# Tuning a minibinder against a Eubacteriales NUDIX protein

A tyrosine on one of the target's strands is the landmark of this site: the starting binder met it with both backbone and side chains. The target was a NUDIX domain-containing protein from Eubacteriales, and the binder had 91 residues.

Target sequence: MKNNDVSINTVHGIFTYRAAALIINDDKLLVARHKNNPCYYAVGGAVKINETSEEAVVREVLEETGASMEIDRLVFVQERFFKYSGENHHEIVFFYFMKYRTDVNILENSYTDQGENETLHWLPISNLKQFNIVPDFLKYNLAGNLNDVKHIITKE

Starting binder: MKEKAISIASKLREKHAADIDNPNIDYMVEKLDMIIDDLKALKNDKDFEKLMHHVSKGVDFGIEAGQESFYDDMRALKEFLNDNYEKLVSQ

Structure prediction before any mutation:
């Protein structure tokens, strides 16, 4: 089997199906960033063919943080449209709250599985607007009670 | 085919390593070294998944970091590897 990520290239653009983890501890959100880059982003990646988004988010969390975490619940489904380097991108992203275990100690500025140039950070949820976080809707949508799944459409 | 893929990735490494003022040079070189190592070790489907994981993360990095030239290169490499999957895995 070729590359099994659900990331499909066409003459009209690229479709990618992603799963992302919202990991919260002590009112801080776990995010990653690349060295010398301006933005923070949630842990996650492409869903694979024949993999559920729940399986994908658990796998990505383990790969990037070294920790196994269980899913709490699905909270957002994002349809995202943007253009980069002349290519149209069409993404669907499932966002899951994860259950953070107290015996897991993911440290500020620790490395991901991608090497020394990608690091993990804890950002206070009460102050997310102070940071360049992608996707932008996370700055405004993690406060309060998220009992129902929210459908978000982003055209950039 | 494997030798051709390694040649392509090595030329990309040389290209991006030469951009000495680029703040992301360390990431791009590290990613390409991982890809070259994956290609040299490539034998089966699991190895190919590992290779494509690194290439796809390189594509994502290009967008996230605003590295358009690297994005274009990783996109092209991804397409080349997918198009030549059977030759790469079957030797």
């Amino acid at each position: 089997m070729k590359n099994n990520d659900v990331s499909i290239n066409t003459v009209h653009g690229i479709f990618t199906y992603r799963a992302a983890a919202l990991i919260i501890n002590d009112d801080k959100l776990l995010v990653a960033r690349h060295k010398n880059n301006p933005c923070y982003y949630a842990v996650g990646g492409a869903v694979k063919i024949n993999e559920t988004s729940e399986e994908a988010v658990v796998r990505e969390v383990l790969e990037e943080t070294g920790a196994s975490m269980e899913i709490d619940r699905l909270v957002f489904v994002q349809e995202r449209f943007f253009k980069y380097s002349g290519e149209n991108h069409h993404e669907i992203v499932f966002f899951y709250f994860m259950k953070y275990r107290t015996d897991v100690n993911i440290l500020e500025n620790s490395y991901t599985d991608q090497g020394e140039n990608e690091t993990l950070h804890w950002l206070p949820i009460s102050n997310l607007k102070q940071f360049n976080i992608v996707p932008d809707f996370l700055k405004y949508n993690l406060a309060g009670n998220l009992n129902d799944v929210k459908h978000i459409i982003t055209k950039e | 085919m494997k030798e051709k893929a390694i040649s392509i990735a090595s030329k990309l490494r040389e290209k991006h390593a030469a951009d000495i003022d680029n703040p992301n040079i360390d990431y791009m070189v590290e990613k390409l070294d991982m890809i070259i190592d994956d290609l040299k070790a490539l034998k089966n489907d699991k190895d190919f998944e590992k290779l494509m994981h690194h290439v796809s993360k390189g594509v994502d990095f290009g967008i996230e970091a605003g590295q358009e030239s690297f994005y274009d290169d990783m996109r092209a490499l991804k397409e080349f590897l997918n198009d030549n999957y059977e030759k790469l895995v079957s030797q």

Nothing here was measured: the structures were predicted, and every effect on binding reflects how a model judged the interface. Each candidate was compared with the working design, the best one up to that point. Changes were always to the binder, and the residues they touched belong to the target.

## I63L and G66V

Ile63, in helix 3, packed against Phe82 and Tyr84, while loop residue Gly66 grazed Tyr84. The candidate ranked worse. Both replacements kept those contacts, but the binder's Tyr71 and Arg75 lost their links to target Glu87. A branched valine may have suited the loop poorly, though this pair could not establish that.

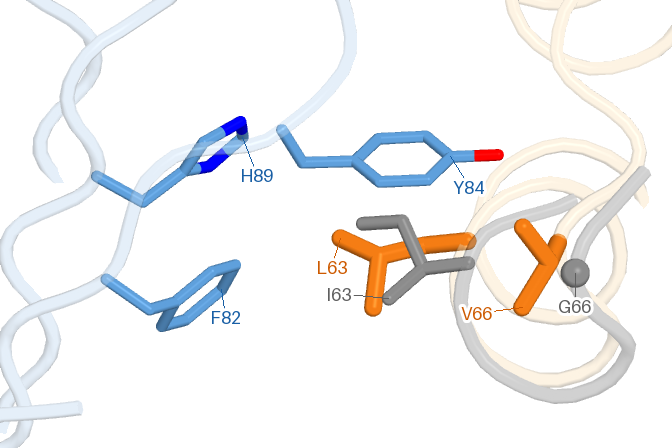
I63L and G66V near target Phe82, Tyr84 and His89, with old side chains gray, new ones orange and target residues blue. In every panel, a dashed line is a polar contact in that particular model; the description keeps to bonds found in a majority of the models.

## N24L and H54R

Loop residue Asn24 hydrogen-bonded to the backbone of Lys35, and His54 in helix 3 brushed Gln114. Predicted affinity increased, and both changes entered the working design. Leu24 packed against Asn36 and Asn37, while Arg54 lay lightly against Asp113 and Gln114. Better loop packing or positive charge near the aspartate could have been responsible.

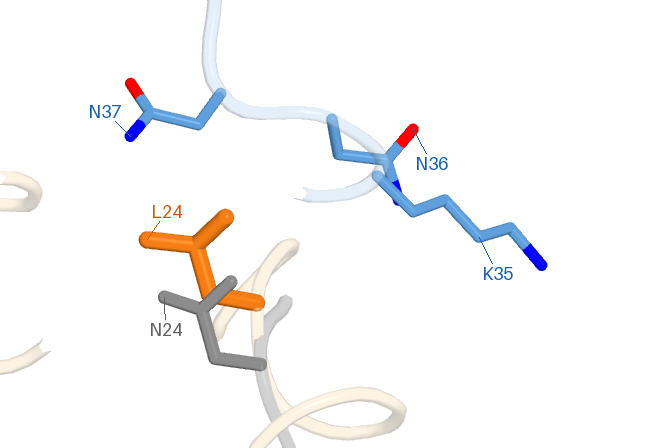
N24L beside target Lys35, Asn36 and Asn37.

## H53R

His53, in helix 3, made only glancing contact with Glu60, Glu63, Asp113 and Gln114. With arginine there, the design ranked better, and the change was kept. Arg53 formed salt bridges with Glu60, Glu63, Glu64 and Asp113. Its long, positive side chain apparently gained enough from this acidic cluster to outweigh repulsion from target Arg59.

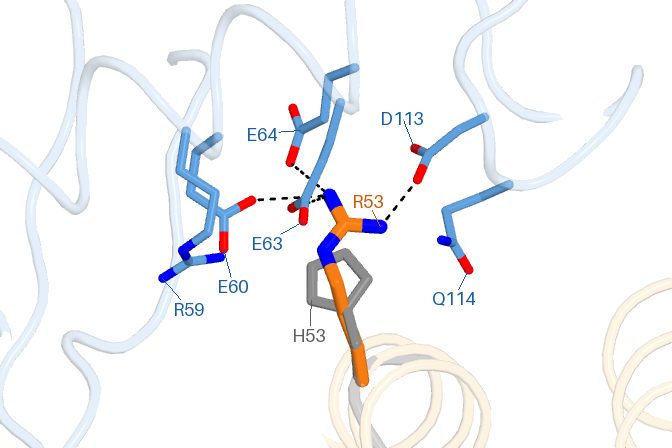
H53R among target Arg59, Glu60, Glu63, Glu64 and Asp113.

## I63L

Ile63 still rested on Phe82 and Tyr84. Changing it alone left the ranking about level, so the working design stood. Leucine covered the same rings. This cast suspicion on G66V in the earlier pair, although the background had since changed.

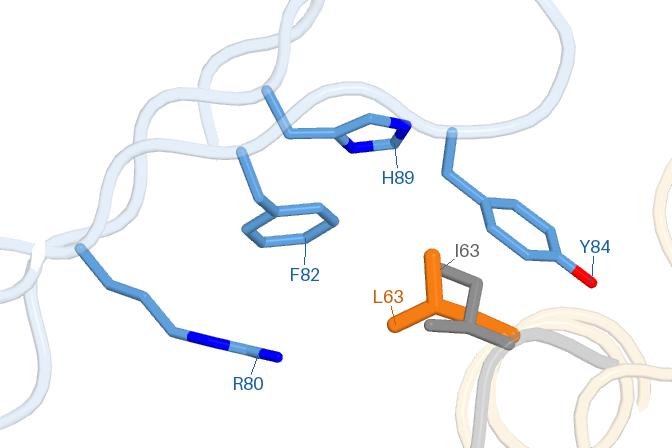
I63L facing target Phe82 and Tyr84.

## K31R

Lys31, in helix 2, hydrogen-bonded to Gln114. The arginine version was less likely to bind, by the model. It retained that bond and added packing on Gln114, so the contacts did not explain the decline.

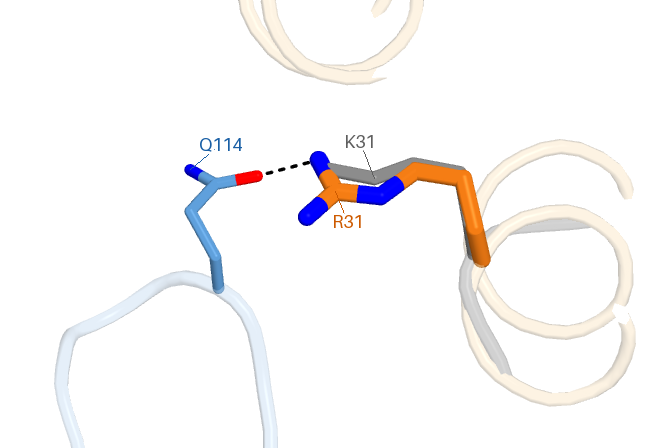
K31R next to target Gln114.

## F61L and Q67E

Phe61 in helix 3 packed against His34, and loop residue Gln67 bonded to Tyr84 through its backbone. Predicted affinity decreased. Both contacts survived; losing an aromatic ring or adding a negative charge might have been the cost.

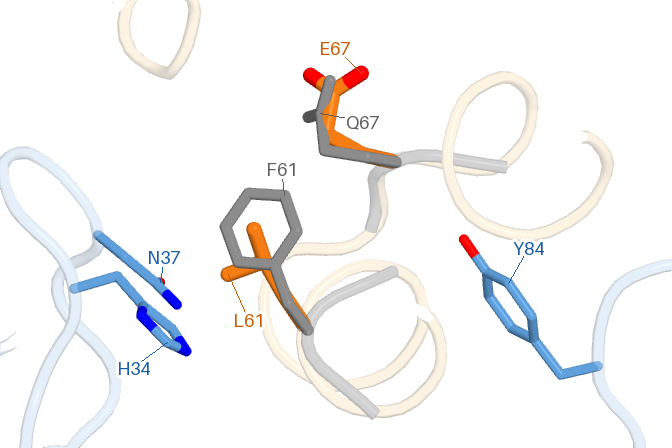
F61L and Q67E with target His34, Asn37 and Tyr84.

## I63V

This change shortened the isoleucine lying against Phe82 and Tyr84. The model saw little difference, and Ile63 stayed. Valine reached both rings too, suggesting that this aromatic patch accepted several aliphatic shapes.

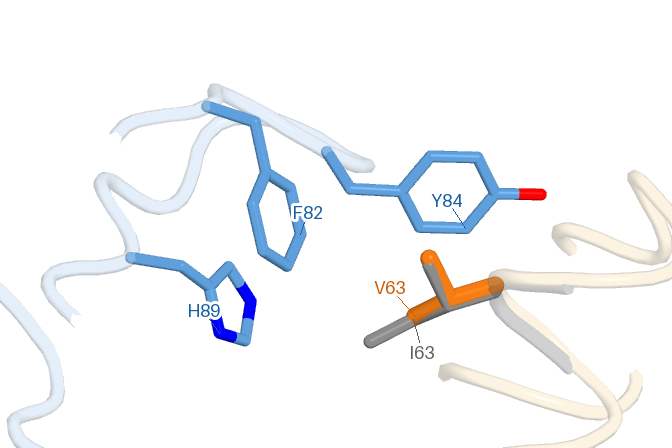
I63V against target Phe82 and Tyr84.

## K57Y and Y85W

Lys57 in helix 3 formed salt bridges with Glu60 and Glu64, bonded to the Gly44 backbone and packed on Gln114. Tyr85 in helix 4 lay against Met1 and Lys2, bonding to the Met1 backbone. Together, the changes ranked worse. Tyr57 replaced the salt bridges with neutral hydrogen bonds, and Trp85 kept the packing but lost the bond. Removing charge from the acidic cluster was a plausible cause, though it was not isolated.

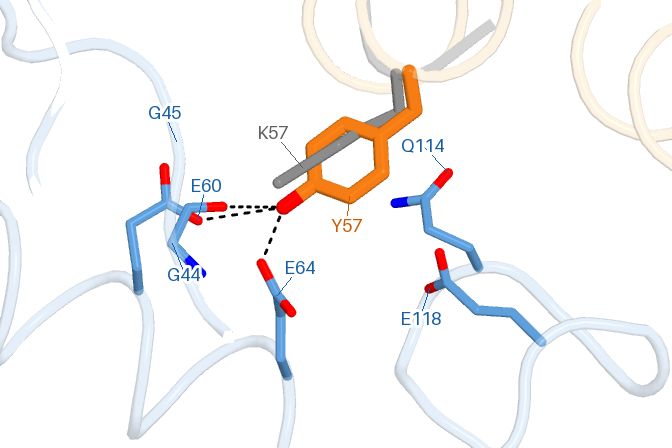
K57Y near target Gly44, Glu60, Glu64 and Gln114.

## E49K and G62S

In helix 3, Glu49 paired with target Lys48, and the backbone of Gly62 bonded to Tyr84. The model rated this candidate less likely to bind. Lys49 lost the salt bridge and only skimmed Asn4, while Ser62 preserved the backbone bond. Either the charge reversal or crowding near Tyr84 could have hurt.

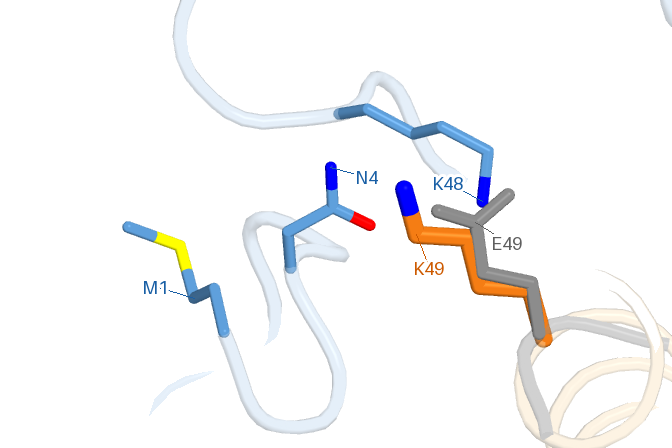
E49K with target Met1, Asn4 and Lys48.

## L24F and D26E

Leu24 packed on Asn36 and Asn37, and Asp26 in helix 2 formed a salt bridge with Lys35. Predicted affinity held roughly steady, and neither change was adopted. The larger replacements kept the same partners, probably because each preserved its predecessor's basic chemistry.

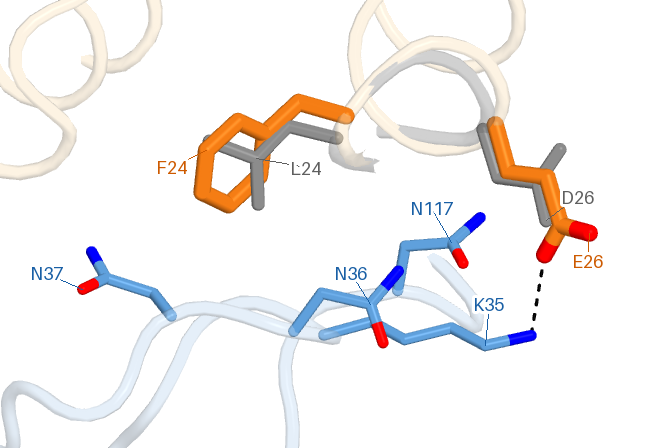
L24F and D26E beside target Lys35, Asn36 and Asn37.

## E79Q and N82G

In helix 4, Glu79 was just within reach of Asn9, and Asn82 bonded to the Asn3 backbone. The candidate ranked about the same and was set aside. Gln79 hydrogen-bonded to Asn9 and Gly82 made a backbone bond with Lys2, while the binder's Asp45 and Phe48 lost their hold on the target's N-terminus. Gains and losses may have cancelled.

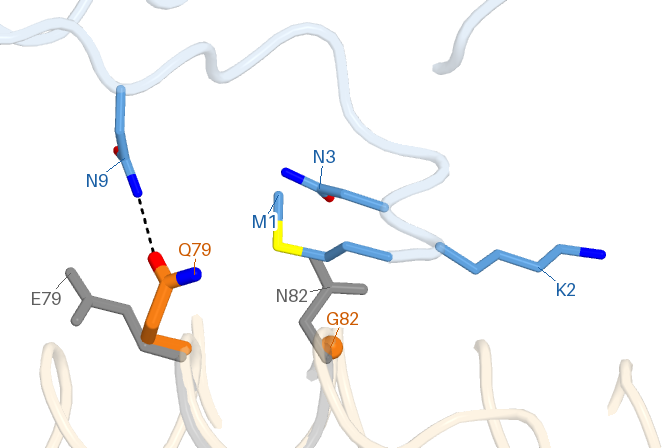
E79Q and N82G with target Lys2, Asn3 and Asn9.

## Y27L and G62Q

Tyr27 in helix 2 packed against His34 and Asn117, and Gly62 made its backbone bond to Tyr84. Predicted affinity decreased sharply. Both replacements retained those contacts, but the binder's Asp26, Glu68 and Tyr71 lost interactions with target Lys35, Ser85 and His89, respectively. As with G62S, a side chain at position 62 may have disturbed the fit, but neither change was tested alone.

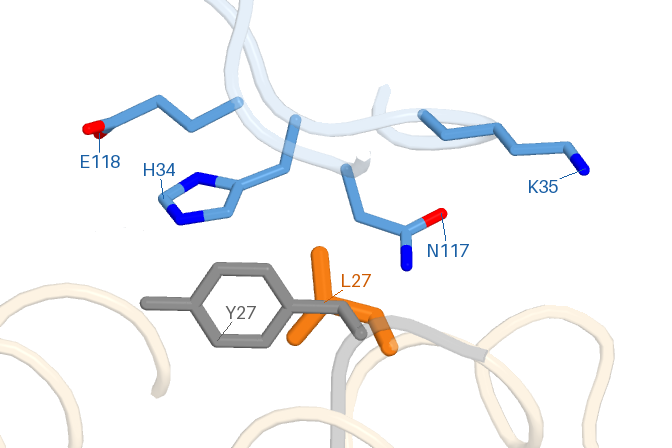
Y27L near target His34, Lys35 and Asn117.

## M52L and D72S

Met52 in helix 3 packed on Asn3, and Asp72 in helix 4 hydrogen-bonded to Ser85. By the model, binding was about as likely as before, so the working design remained. Both contacts faded to light touches, suggesting that neither was essential.

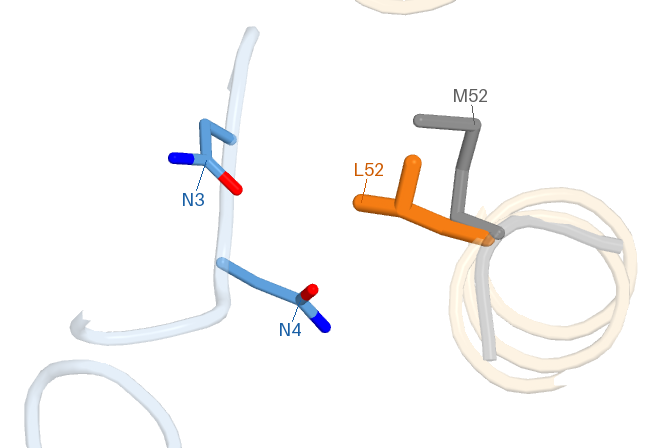
M52L beside target Asn3 and Asn4.

## Y85M

The binder's Tyr85 packed on Met1 and Lys2 and bonded to the Met1 backbone. Methionine made no real difference to the ranking and was not kept. Only the Lys2 packing remained, so the grip on Met1 seemed dispensable.

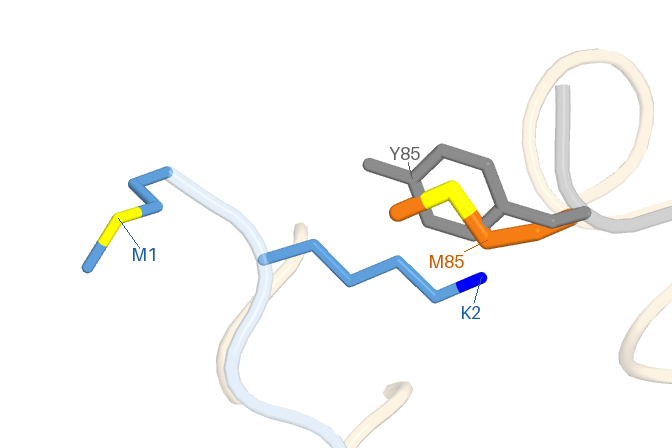
Y85M with target Met1 and Lys2.

## L24F

Leu24, against Asn36 and Asn37, was now changed by itself. Predicted affinity was essentially unchanged, and leucine stayed. Phenylalanine covered the same asparagines, apparently gaining nothing from its extra bulk.

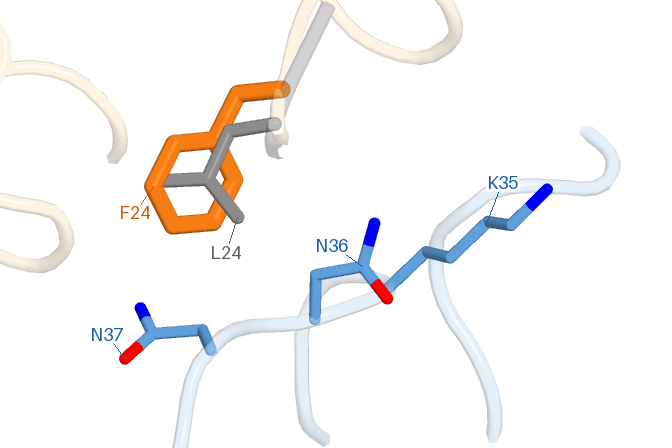
L24F against target Asn36 and Asn37.

## F48T

Phe48, in helix 3, packed on Lys2. The candidate ranked level with the working design and was not adopted. Thr48 had no stable target contact, another sign that packing on the N-terminus contributed little.

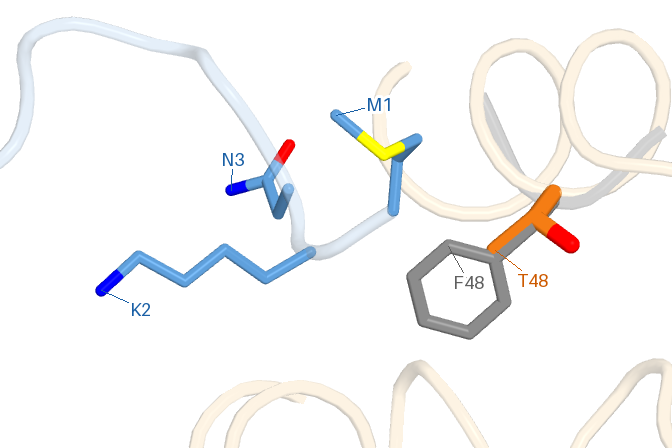
F48T near target Met1, Lys2 and Asn3.

## R53V

Arg53 bridged to Glu60, Glu63, Glu64 and Asp113. With valine, predicted affinity decreased. The short, neutral side chain made no lasting target contact, supporting the idea that reach and positive charge mattered here.

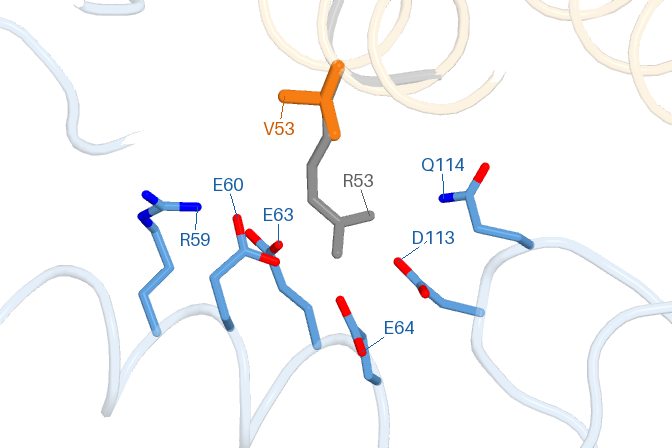
R53V by target Glu60, Glu63, Glu64 and Asp113.

## Y27V and L32F

In helix 2, Tyr27 packed on His34 and Asn117, whereas Leu32 had no consistent target contact. This pair ranked better and became the working design. Val27 packed on His34 and Lys35, and the binder's Lys31 switched from Gln114 to His34. Phe32 still made no steady contact. The smaller valine may have made room for Lys31, or Phe32 may have adjusted the binder's own packing. Tyrosine was evidently not required, which made G62Q the likelier suspect in the earlier Y27L pair.

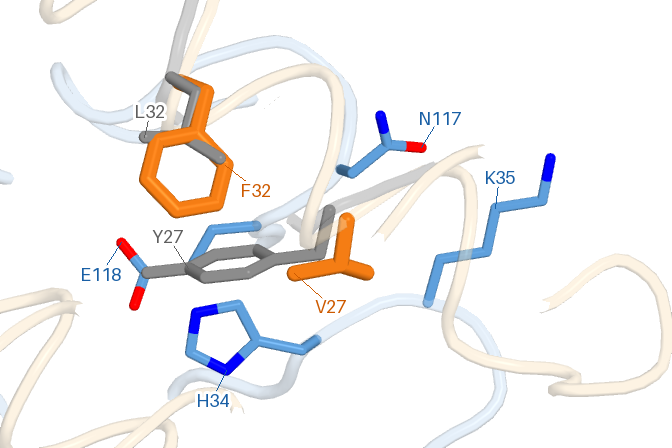
Y27V and L32F with target His34, Lys35 and Asn117.

## The final design

That last candidate was the overall best, carrying N24L, Y27V, L32F, H53R and H54R. It ranked far better than the start, with a confidently predicted interface.

Final binder: MKEKAISIASKLREKHAADIDNPLIDVMVEKFDMIIDDLKALKNDKDFEKLMRRVSKGVDFGIEAGQESFYDDMRALKEFLNDNYEKLVSQ

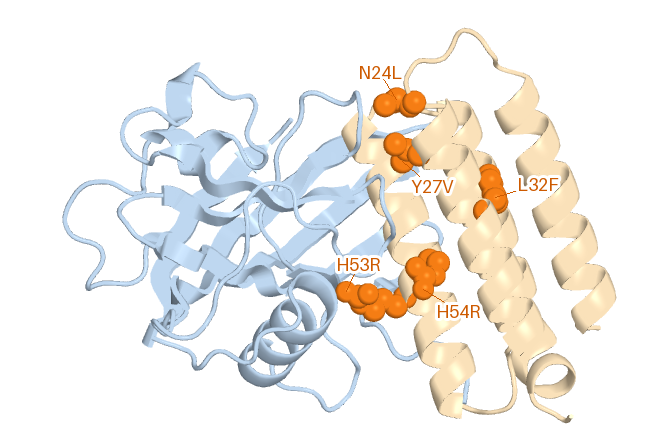
The final complex, with the target pale blue, the binder pale orange and side chains that differ from the start as orange spheres.

## What this target wants from a binder

The predictions most clearly favored a long, positive side chain at binder position 53, facing target Glu60, Glu63, Glu64 and Asp113. Lys57 served the same cluster, with Arg54 nearby, though their individual value was less certain.

Around target Phe82 and Tyr84, the modelled interface rested on an aliphatic residue at 63 (isoleucine, leucine or valine), backbone bonds from binder positions 62, 67 and 68, and packing by Tyr71. Along the target's His34 to Asn37 stretch, the favored arrangement had leucine or phenylalanine at 24, an acid at 26, Val27 together with Phe32, lysine rather than arginine at 31, and Phe61. Binder positions 48 and 85, facing the target's N-terminus, were forgiving.

The predictions argued against a short, neutral residue at 53. More tentatively, since the evidence came from paired changes, they discouraged replacing the binder's Gly62 or Gly66, neutralizing Lys57, or reversing the charge of Glu49.